Biochemist: Which surface of the target does the binder cover?

Structural biologist: A stretch of strands and loops, with one edge of a helix, on a DUF3305 domain-containing protein from Oceanospirillaceae. All the structures and changes in binding here are predictions, not measurements.

Biochemist: The target sequence is: MDLQKTADVWPMQVALLAETVEVNGWESLRWKIKELRPDQLMESGYTDVALELHKDERTAYRFNLNSKQPHLFVLCQEDELGEELTPVHITASQDDAASFMDGEHQLIELPMPAAVQCWIDVYLGVHGELIDEGKKKKKGRGRSSGR

The starting design, a helical minibinder of 94 residues, is: SIIDYYQARMFDLLREAQERLDAGEDVDLDELVDRIEEAVRELQEEDPEFAEWFYRSVVVQGRKSVKKSGKKNPKKVLKRIKGQMLQAFDRERQ

Modelled complex:
């Protein structure tokens, strides 16, 4: 049975793509997100992940959504030879992604889909933005100015 | 372009290290990361936001990779640094 999307867990699937490219005449392997699916319906070629939201990461989510281009972070493990990558974690938090940046993972980023941005925005409105929004307005910068 | 210049310069550093490893030489990967970090400091004057992200995603991570696996598997560590470097430049170009 498939995991169901909730207000703070979104089951997804990731497929990676490896391309051979040349950089200054040097053949290099470029890893990309081929597809991020909003479900776990594919039987092969995809890795199951779950995008989870946590209350202690709310500041990081807010920072991400306010950036020039919100993005998702996919942390991958290498095989023994360093020739294949497998997604092991997906997060909307740069701080959370940093905890996986331990010298043994690779990070692949992708633009955050609009549906995910909306989903996180709702989460922040329920769990943090409604409570903290009043304190932020006390600073005298409560309008939607570009911070 | 500035991004093309720094990508070429940094990839040349990696290629030099790879050629020495392929020739059976001992390569000081900490020194390689030091040279990358030096280039990042120059980049910081041109594009501070990109330089900060590059530092965190390539330099800091590369130094941890060297510490953990640089002696046991230097070619794998170099491949990881190269891959992460390509990711960082690709992000900036989007």
């Amino acid at each position: 049975m498939d995991l169901q999307k909730t207000a703070d867990v979104w089951p997804m699937q990731v497929a990676l793509l490896a391309e051979t490219v040349e950089v200054n005449g040097w053949e290099s392997l470029r890893w990309k997100i081929k597809e991020l699916r909003p479900d776990q319906l594919m039987e092969s070629g995809y890795t199951d992940v779950a995008l989870e939201l946590h209350k202690d990461e709310r500041t990081a989510y807010r920072f991400n959504l306010n950036s020039k281009q919100p993005h998702l972070f996919v942390l991958c493990q290498e095989d023994e030879l360093g020739e294949e990558l497998t997604p092991v974690h997906i997060t909307a938090s740069q701080d959370d992604a940093a905890s996986f940046m331990d010298g043994e993972h690779q990070l692949i980023e992708l633009p955050m889909p609009a549906a995910v941005q909306c989903w996180i925005d709702v989460y922040l409105g329920v769990h943090g933005e409604l409570i903290d929004e009043g304190k932020k307005k006390k600073k005298g910068r409560g309008r939607s100015s570009g911070r | 372009s500035i991004i093309d210049y720094y990508q070429a310069r940094m990839f040349d550093l990696l290629r030099e290290a790879q050629e020495r490893l392929d020739a059976g030489e001992d390569v000081d990967l900490d020194e390689l990361v030091d040279r990358i970090e030096e280039a990042v400091r120059e980049l910081q004057e041109e594009d501070p936001e990109f330089a900060e992200w590059f530092y965190r995603s390539v330099v800091v991570q590369g130094r941890k990779s060297v510490k953990k696996s640089g002696k046991k598997n230097p070619k794998k560590v170099l491949k990881r640094i190269k891959g992460q470097m390509l990711q960082a430049f690709d992000r900036e170009r989007q």

Each step makes swaps in the current lead, initially this binder. Evaluate Q18->G: better binder, worse binder, or equivalent?

Structural biologist: A worse binder, by prediction. Q18, in the binder's first helix, rests against the target's W26. Glycine gives up that contact and may also destabilize the helix.

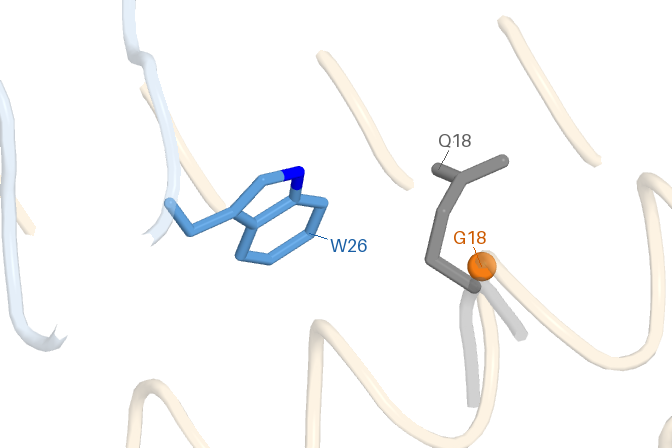
Q18->G beside target W26, with the old side chain gray, the new one orange and target residues blue. Here and below, any dashes link polar atoms that lie close in one sampled model; the description keeps to bonds found in a majority of the models.

Biochemist: Would D12->E/Q18->D/Q87->L/R91->K tighten or loosen the grip on the target?

Structural biologist: Loosen it, the prediction says. In the binder's fourth helix, Q87 hydrogen-bonds to the backbone of target W31, which leucine cannot do. K91 keeps the salt bridge to target E109 but loses the packing. In the first helix, D18 still meets target W26, while E12 has no lasting contact. No single swap can take the blame.

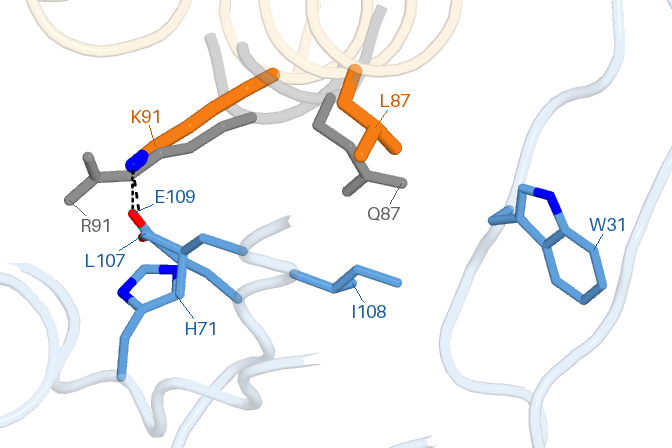
Q87->L/R91->K with target W31, I108 and E109.

Biochemist: What's Q61->R/K68->I/L86->I/Q87->H likely to do to binding?

Structural biologist: Likely diminish it greatly. From the binder's third helix, Q61 hydrogen-bonds to the backbone of the target's M101 to G103 loop, and K68 pairs with target E104. Both interactions go, as does position 87's bond to target W31. I86 still leans on target R30, so the polar losses seem the likelier cause.

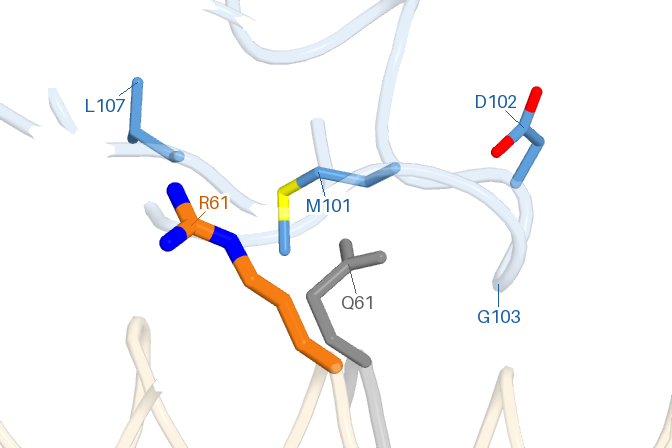
Q61->R with target M101, D102, G103 and L107.

Biochemist: Assess whether F11->T/Q61->F/Q84->I damages binding to the target.

Structural biologist: It does; predicted binding suffers badly. T11 still touches target V23 and W26. F61 lies against target A98 and M101 but forfeits the loop hydrogen bonds, and I84 loses glutamine's bond to the backbone of target L107. The new packing apparently cannot compensate.

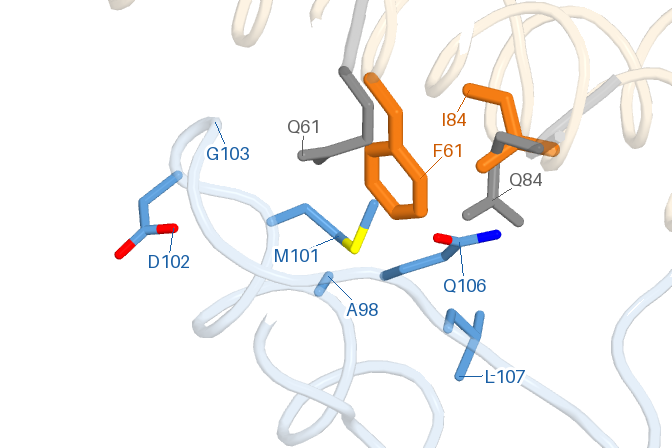
Q61->F/Q84->I with target A98, M101 and L107.

Biochemist: Could F11->A/K79->F/R80->K/L86->Q cost the binder some of its grip?

Structural biologist: Yes, the modelled grip loosens sharply, and no reliable pose emerges. In the lead, F11 covers target V23 and W26, and R80 bridges target E78 and the G103 backbone. Alanine's small size and lysine's shorter reach could both matter, but that is conjecture.

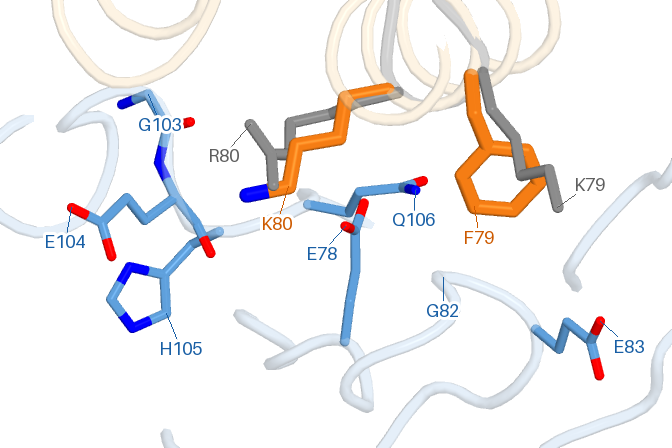
R80->K/K79->F overlaid on the lead's pose, near target E78, G82 and G103.

Biochemist: Evaluate A8->S/Q84->M/D90->V/R91->S: better, worse, or equivalent?

Structural biologist: Predicted to be far worse, with the binder's placement uncertain. The lead's D90 and R91 form salt bridges with target R30 and E109. Removing both charges, along with Q84's hydrogen-bonding amide, plausibly unfastens the fourth helix.

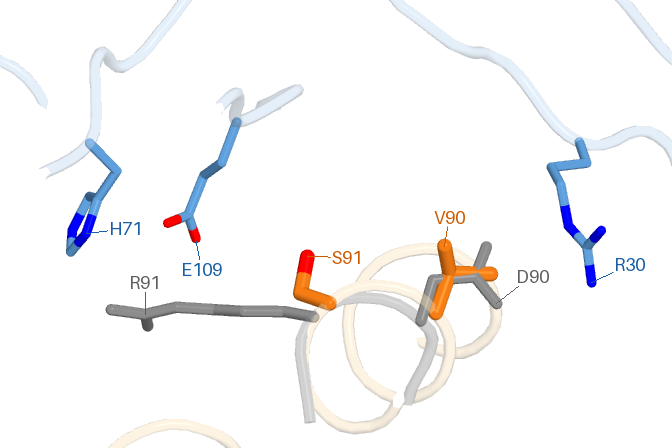
D90->V/R91->S overlaid on the lead's pose, near target R30, H71 and E109.

Biochemist: Would R91->N tighten or loosen the grip?

Structural biologist: Tighten it, in the model. Asparagine trades the salt bridge with target E109 for hydrogen bonds to both E109 and target H71, so a neutral polar group seems enough here. This becomes the current lead.

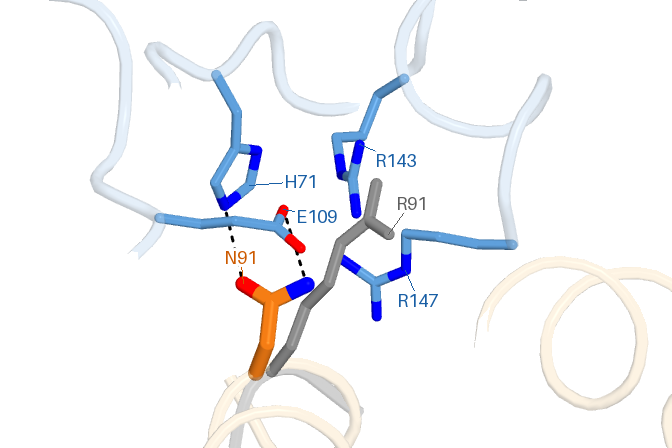
R91->N with target H71 and E109.

Biochemist: What's R15->D/W53->P/K76->R likely to do to binding?

Structural biologist: Likely diminish it severely, leaving no trustworthy pose. The lead's W53 nestles among target F73, Q94, M101, L107 and E109. Proline removes that ring and probably distorts the third helix. It is my main suspect, though R15's contacts with target N24 and W26, and K76's with the target's E78 to E80, are also at stake.

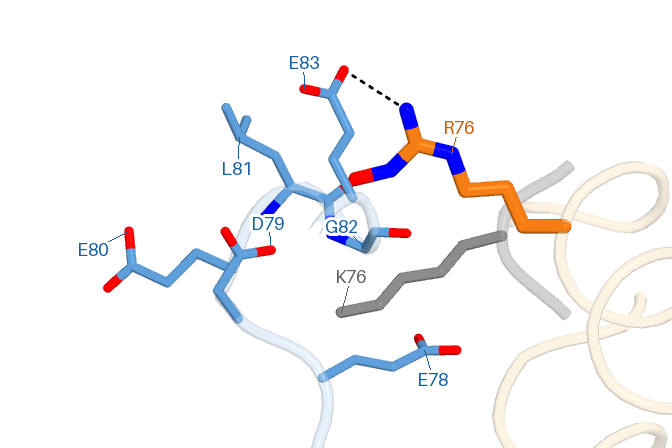
K76->R with target E78, D79 and E80.

Biochemist: Assess whether G83->Q damages binding.

Structural biologist: It doesn't; computed binding is stable. Glycine only grazes target Q106, whereas glutamine lies against it and forms a hydrogen bond. That brings no clear benefit, so the lead keeps glycine.

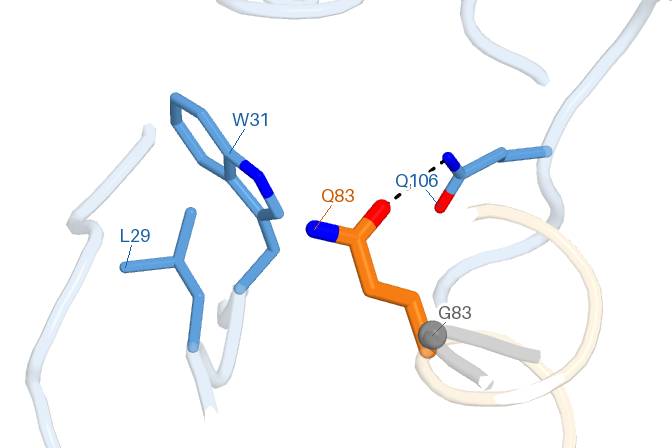
G83->Q with target L29, W31 and Q106.

Biochemist: Could L14->F/Q61->I/D90->N cost some grip?

Structural biologist: Yes, the predicted grip loosens greatly, and the pose is unresolved. Isoleucine cannot make Q61's loop hydrogen bonds, asparagine lacks D90's charge for target R30, and phenylalanine adds bulk where L14 meets target W26. Any of these could contribute.

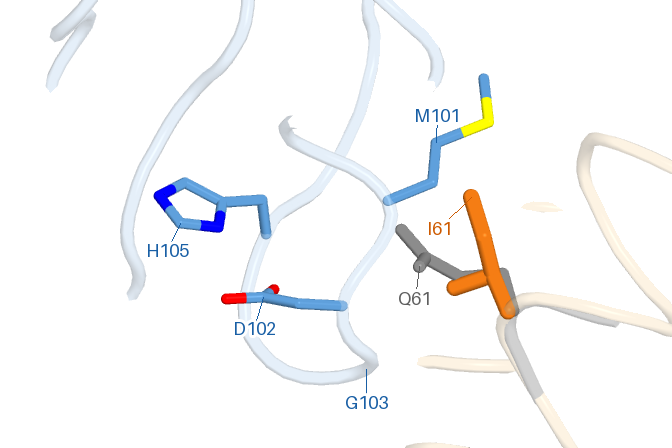
Q61->I overlaid on the lead's pose, near target M101, G103 and H105.

Biochemist: Evaluate Q87->E: better, worse, or equivalent?

Structural biologist: Far worse in the prediction. Position 87 loses its bond to the target's W31 backbone and its contact with target I108. The binder shifts, and its W53 leaves target Q94, M101 and L107. Glutamate is nearly glutamine's shape, so the likely trouble is that it cannot donate a hydrogen bond and brings negative charge near target E109.

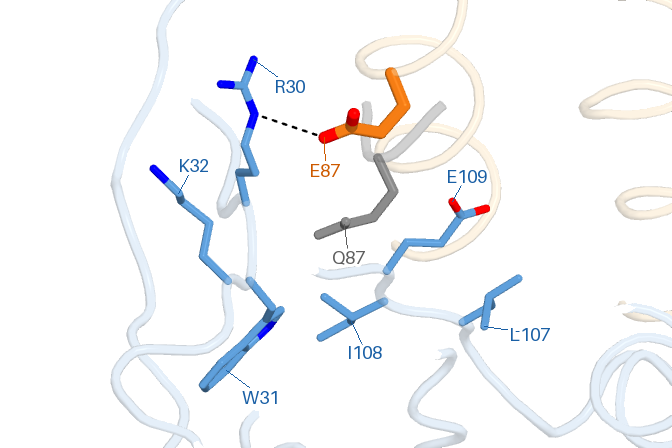
Q87->E with target R30, W31, I108 and E109.

Biochemist: Would Q61->Y/K68->H/K76->H/Q87->V tighten or loosen the grip?

Structural biologist: Loosen it considerably, as modelled. Y61 keeps a backbone bond to target H105 but drops those to D102 and G103. H68 loses the salt bridge to target E104, H76 exchanges backbone bonds for a bond to target E78, and V87 touches target I108 without bonding to W31. The losses probably add up.

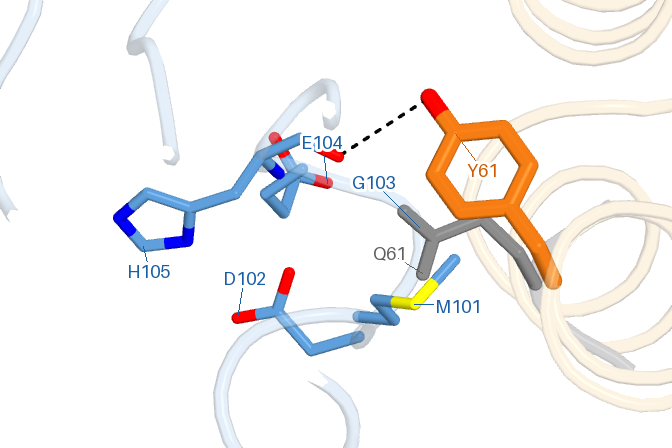
Q61->Y with target M101, G103 and H105.

Biochemist: What's E49->Y/Q84->F/L86->I likely to do to binding?

Structural biologist: Likely nothing, so the lead stands. F84 gives up the bond to target L107 but settles against target G103 and Q106. I86 stays on target R30, and Y49 reaches S145 in the target's tail. Glutamine at 84 therefore looks replaceable, at least in this company.

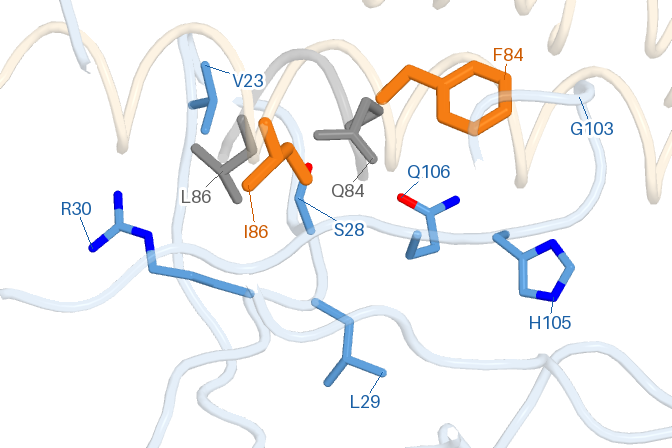
Q84->F/L86->I with target R30, G103 and Q106.

Biochemist: Assess whether S57->I/K79->R/G83->Q/N91->R damages binding.

Structural biologist: It doesn't; predicted binding improves, and all four are carried forward. Position 57 moves from target M101 to a hydrophobic contact with L107, R79 bonds to the backbone of target G82, and Q83 engages target Q106. R91 restores the salt bridge to target E109 while lying against H71. Earlier, Q83 alone made no difference and asparagine beat arginine, so I suspect I57, R79 or the combination.

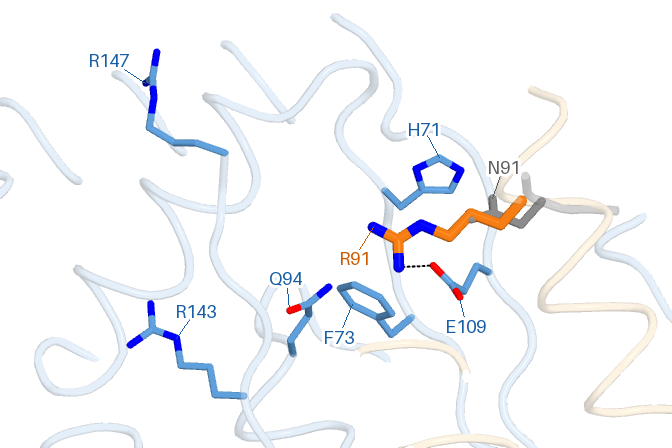
N91->R with target H71 and E109.

Biochemist: Could R15->K cost some grip?

Structural biologist: No, the computed grip stays about as before, and the lead is unchanged. Lysine loses arginine's backbone bonds to target N24 and G25 but still lies on W26, suggesting those bonds are dispensable.

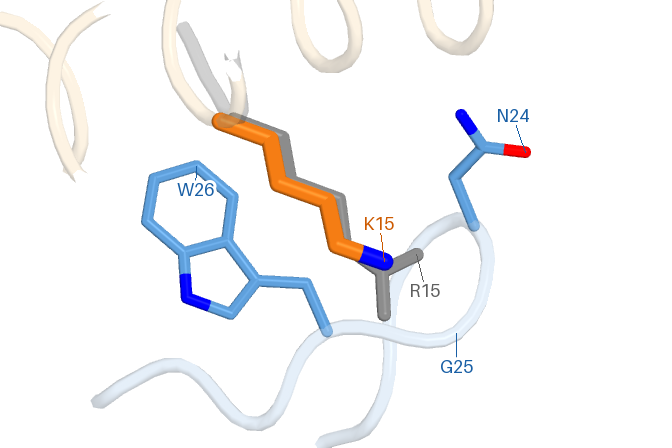
R15->K with target N24, G25 and W26.

Biochemist: Evaluate E49->D: better, worse, or equivalent?

Structural biologist: Equivalent, by prediction. Neither acid holds a lasting contact with the target, which may be why shortening it matters little. The lead keeps glutamate.

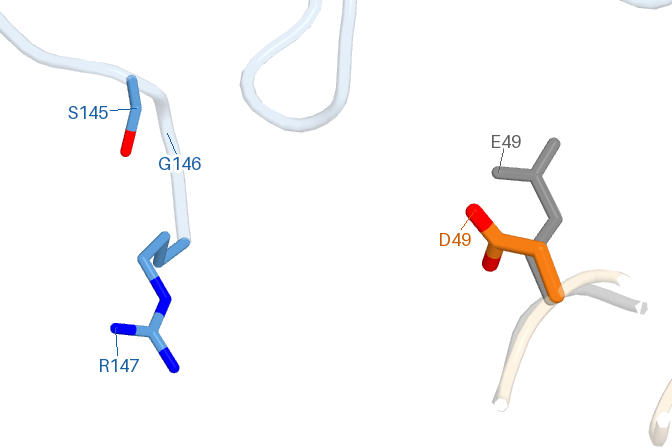
E49->D near target S145, G146 and R147.

Biochemist: Would Q83->N tighten or loosen the grip?

Structural biologist: Neither, likely. The shorter amide still touches and hydrogen-bonds to target Q106. Glutamine stays in the lead.

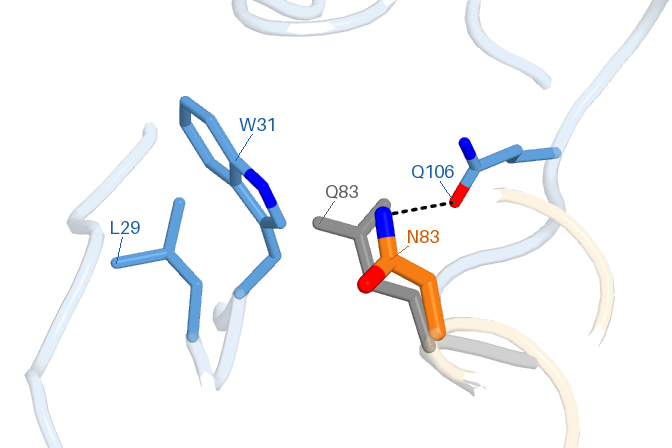
Q83->N with target L29, W31 and Q106.

Biochemist: What's R15->K/R41->D/S69->D likely to do to binding?

Structural biologist: Likely enhance it, making this the current lead. The swapped residues' contacts don't explain why: K15 was neutral alone, D41 in the second helix stays clear of the target, and D69 sits near the like charge of target E104. Elsewhere, binder R80 gains contacts with target E78, E104 and Q106, while binder Q61 loses some to the loop.

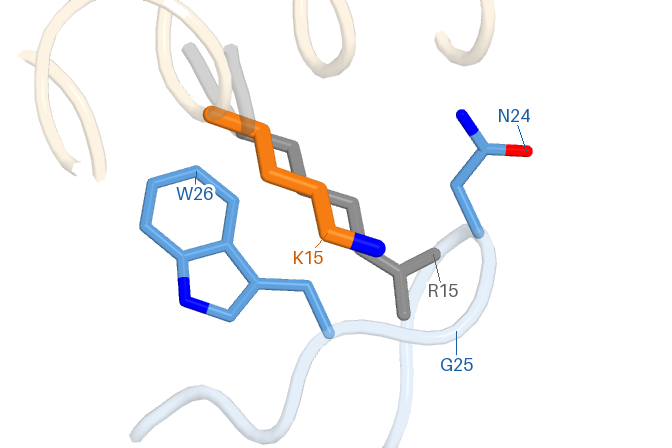
R15->K with target N24, G25 and W26.

Biochemist: Which design comes out best overall?

Structural biologist: That one, with a confidently modelled interface and far better predicted binding than the start. It carries R15->K/R41->D/S57->I/S69->D/K79->R/G83->Q, with position 91 back at arginine.

Its sequence is: SIIDYYQARMFDLLKEAQERLDAGEDVDLDELVDRIEEAVDELQEEDPEFAEWFYRIVVVQGRKSVKKDGKKNPKKVLRRIKQQMLQAFDRERQ

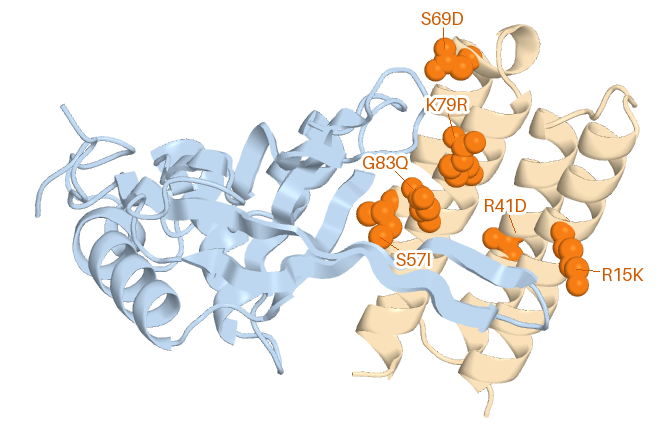
The final complex, with the target pale blue, the binder pale orange and side chains that differ from the start as orange spheres.

Biochemist: So what does this target want from a binder?

Structural biologist: The predictions favor side chains that hydrogen-bond to its exposed backbone: glutamine at binder position 87 for target W31 and, less certainly, at 61 for the loop around target G103. They favor covering target W26 with binder F11, L14, Q18 and a long side chain at 15, and target L107 with binder W53 and I57. The best design also sets K68 and R80 against the target's acidic D102, E104 and E78, and D90 against target R30, though these are only tested in groups. Binder position 91 takes asparagine or arginine to meet target H71 and E109, while 49 and 83 are tolerant.

The clearest things to avoid are glutamate at 87 and glycine at 18. Proline at 53, replacements for Q61, and stripping several polar contacts at once also accompany large predicted losses.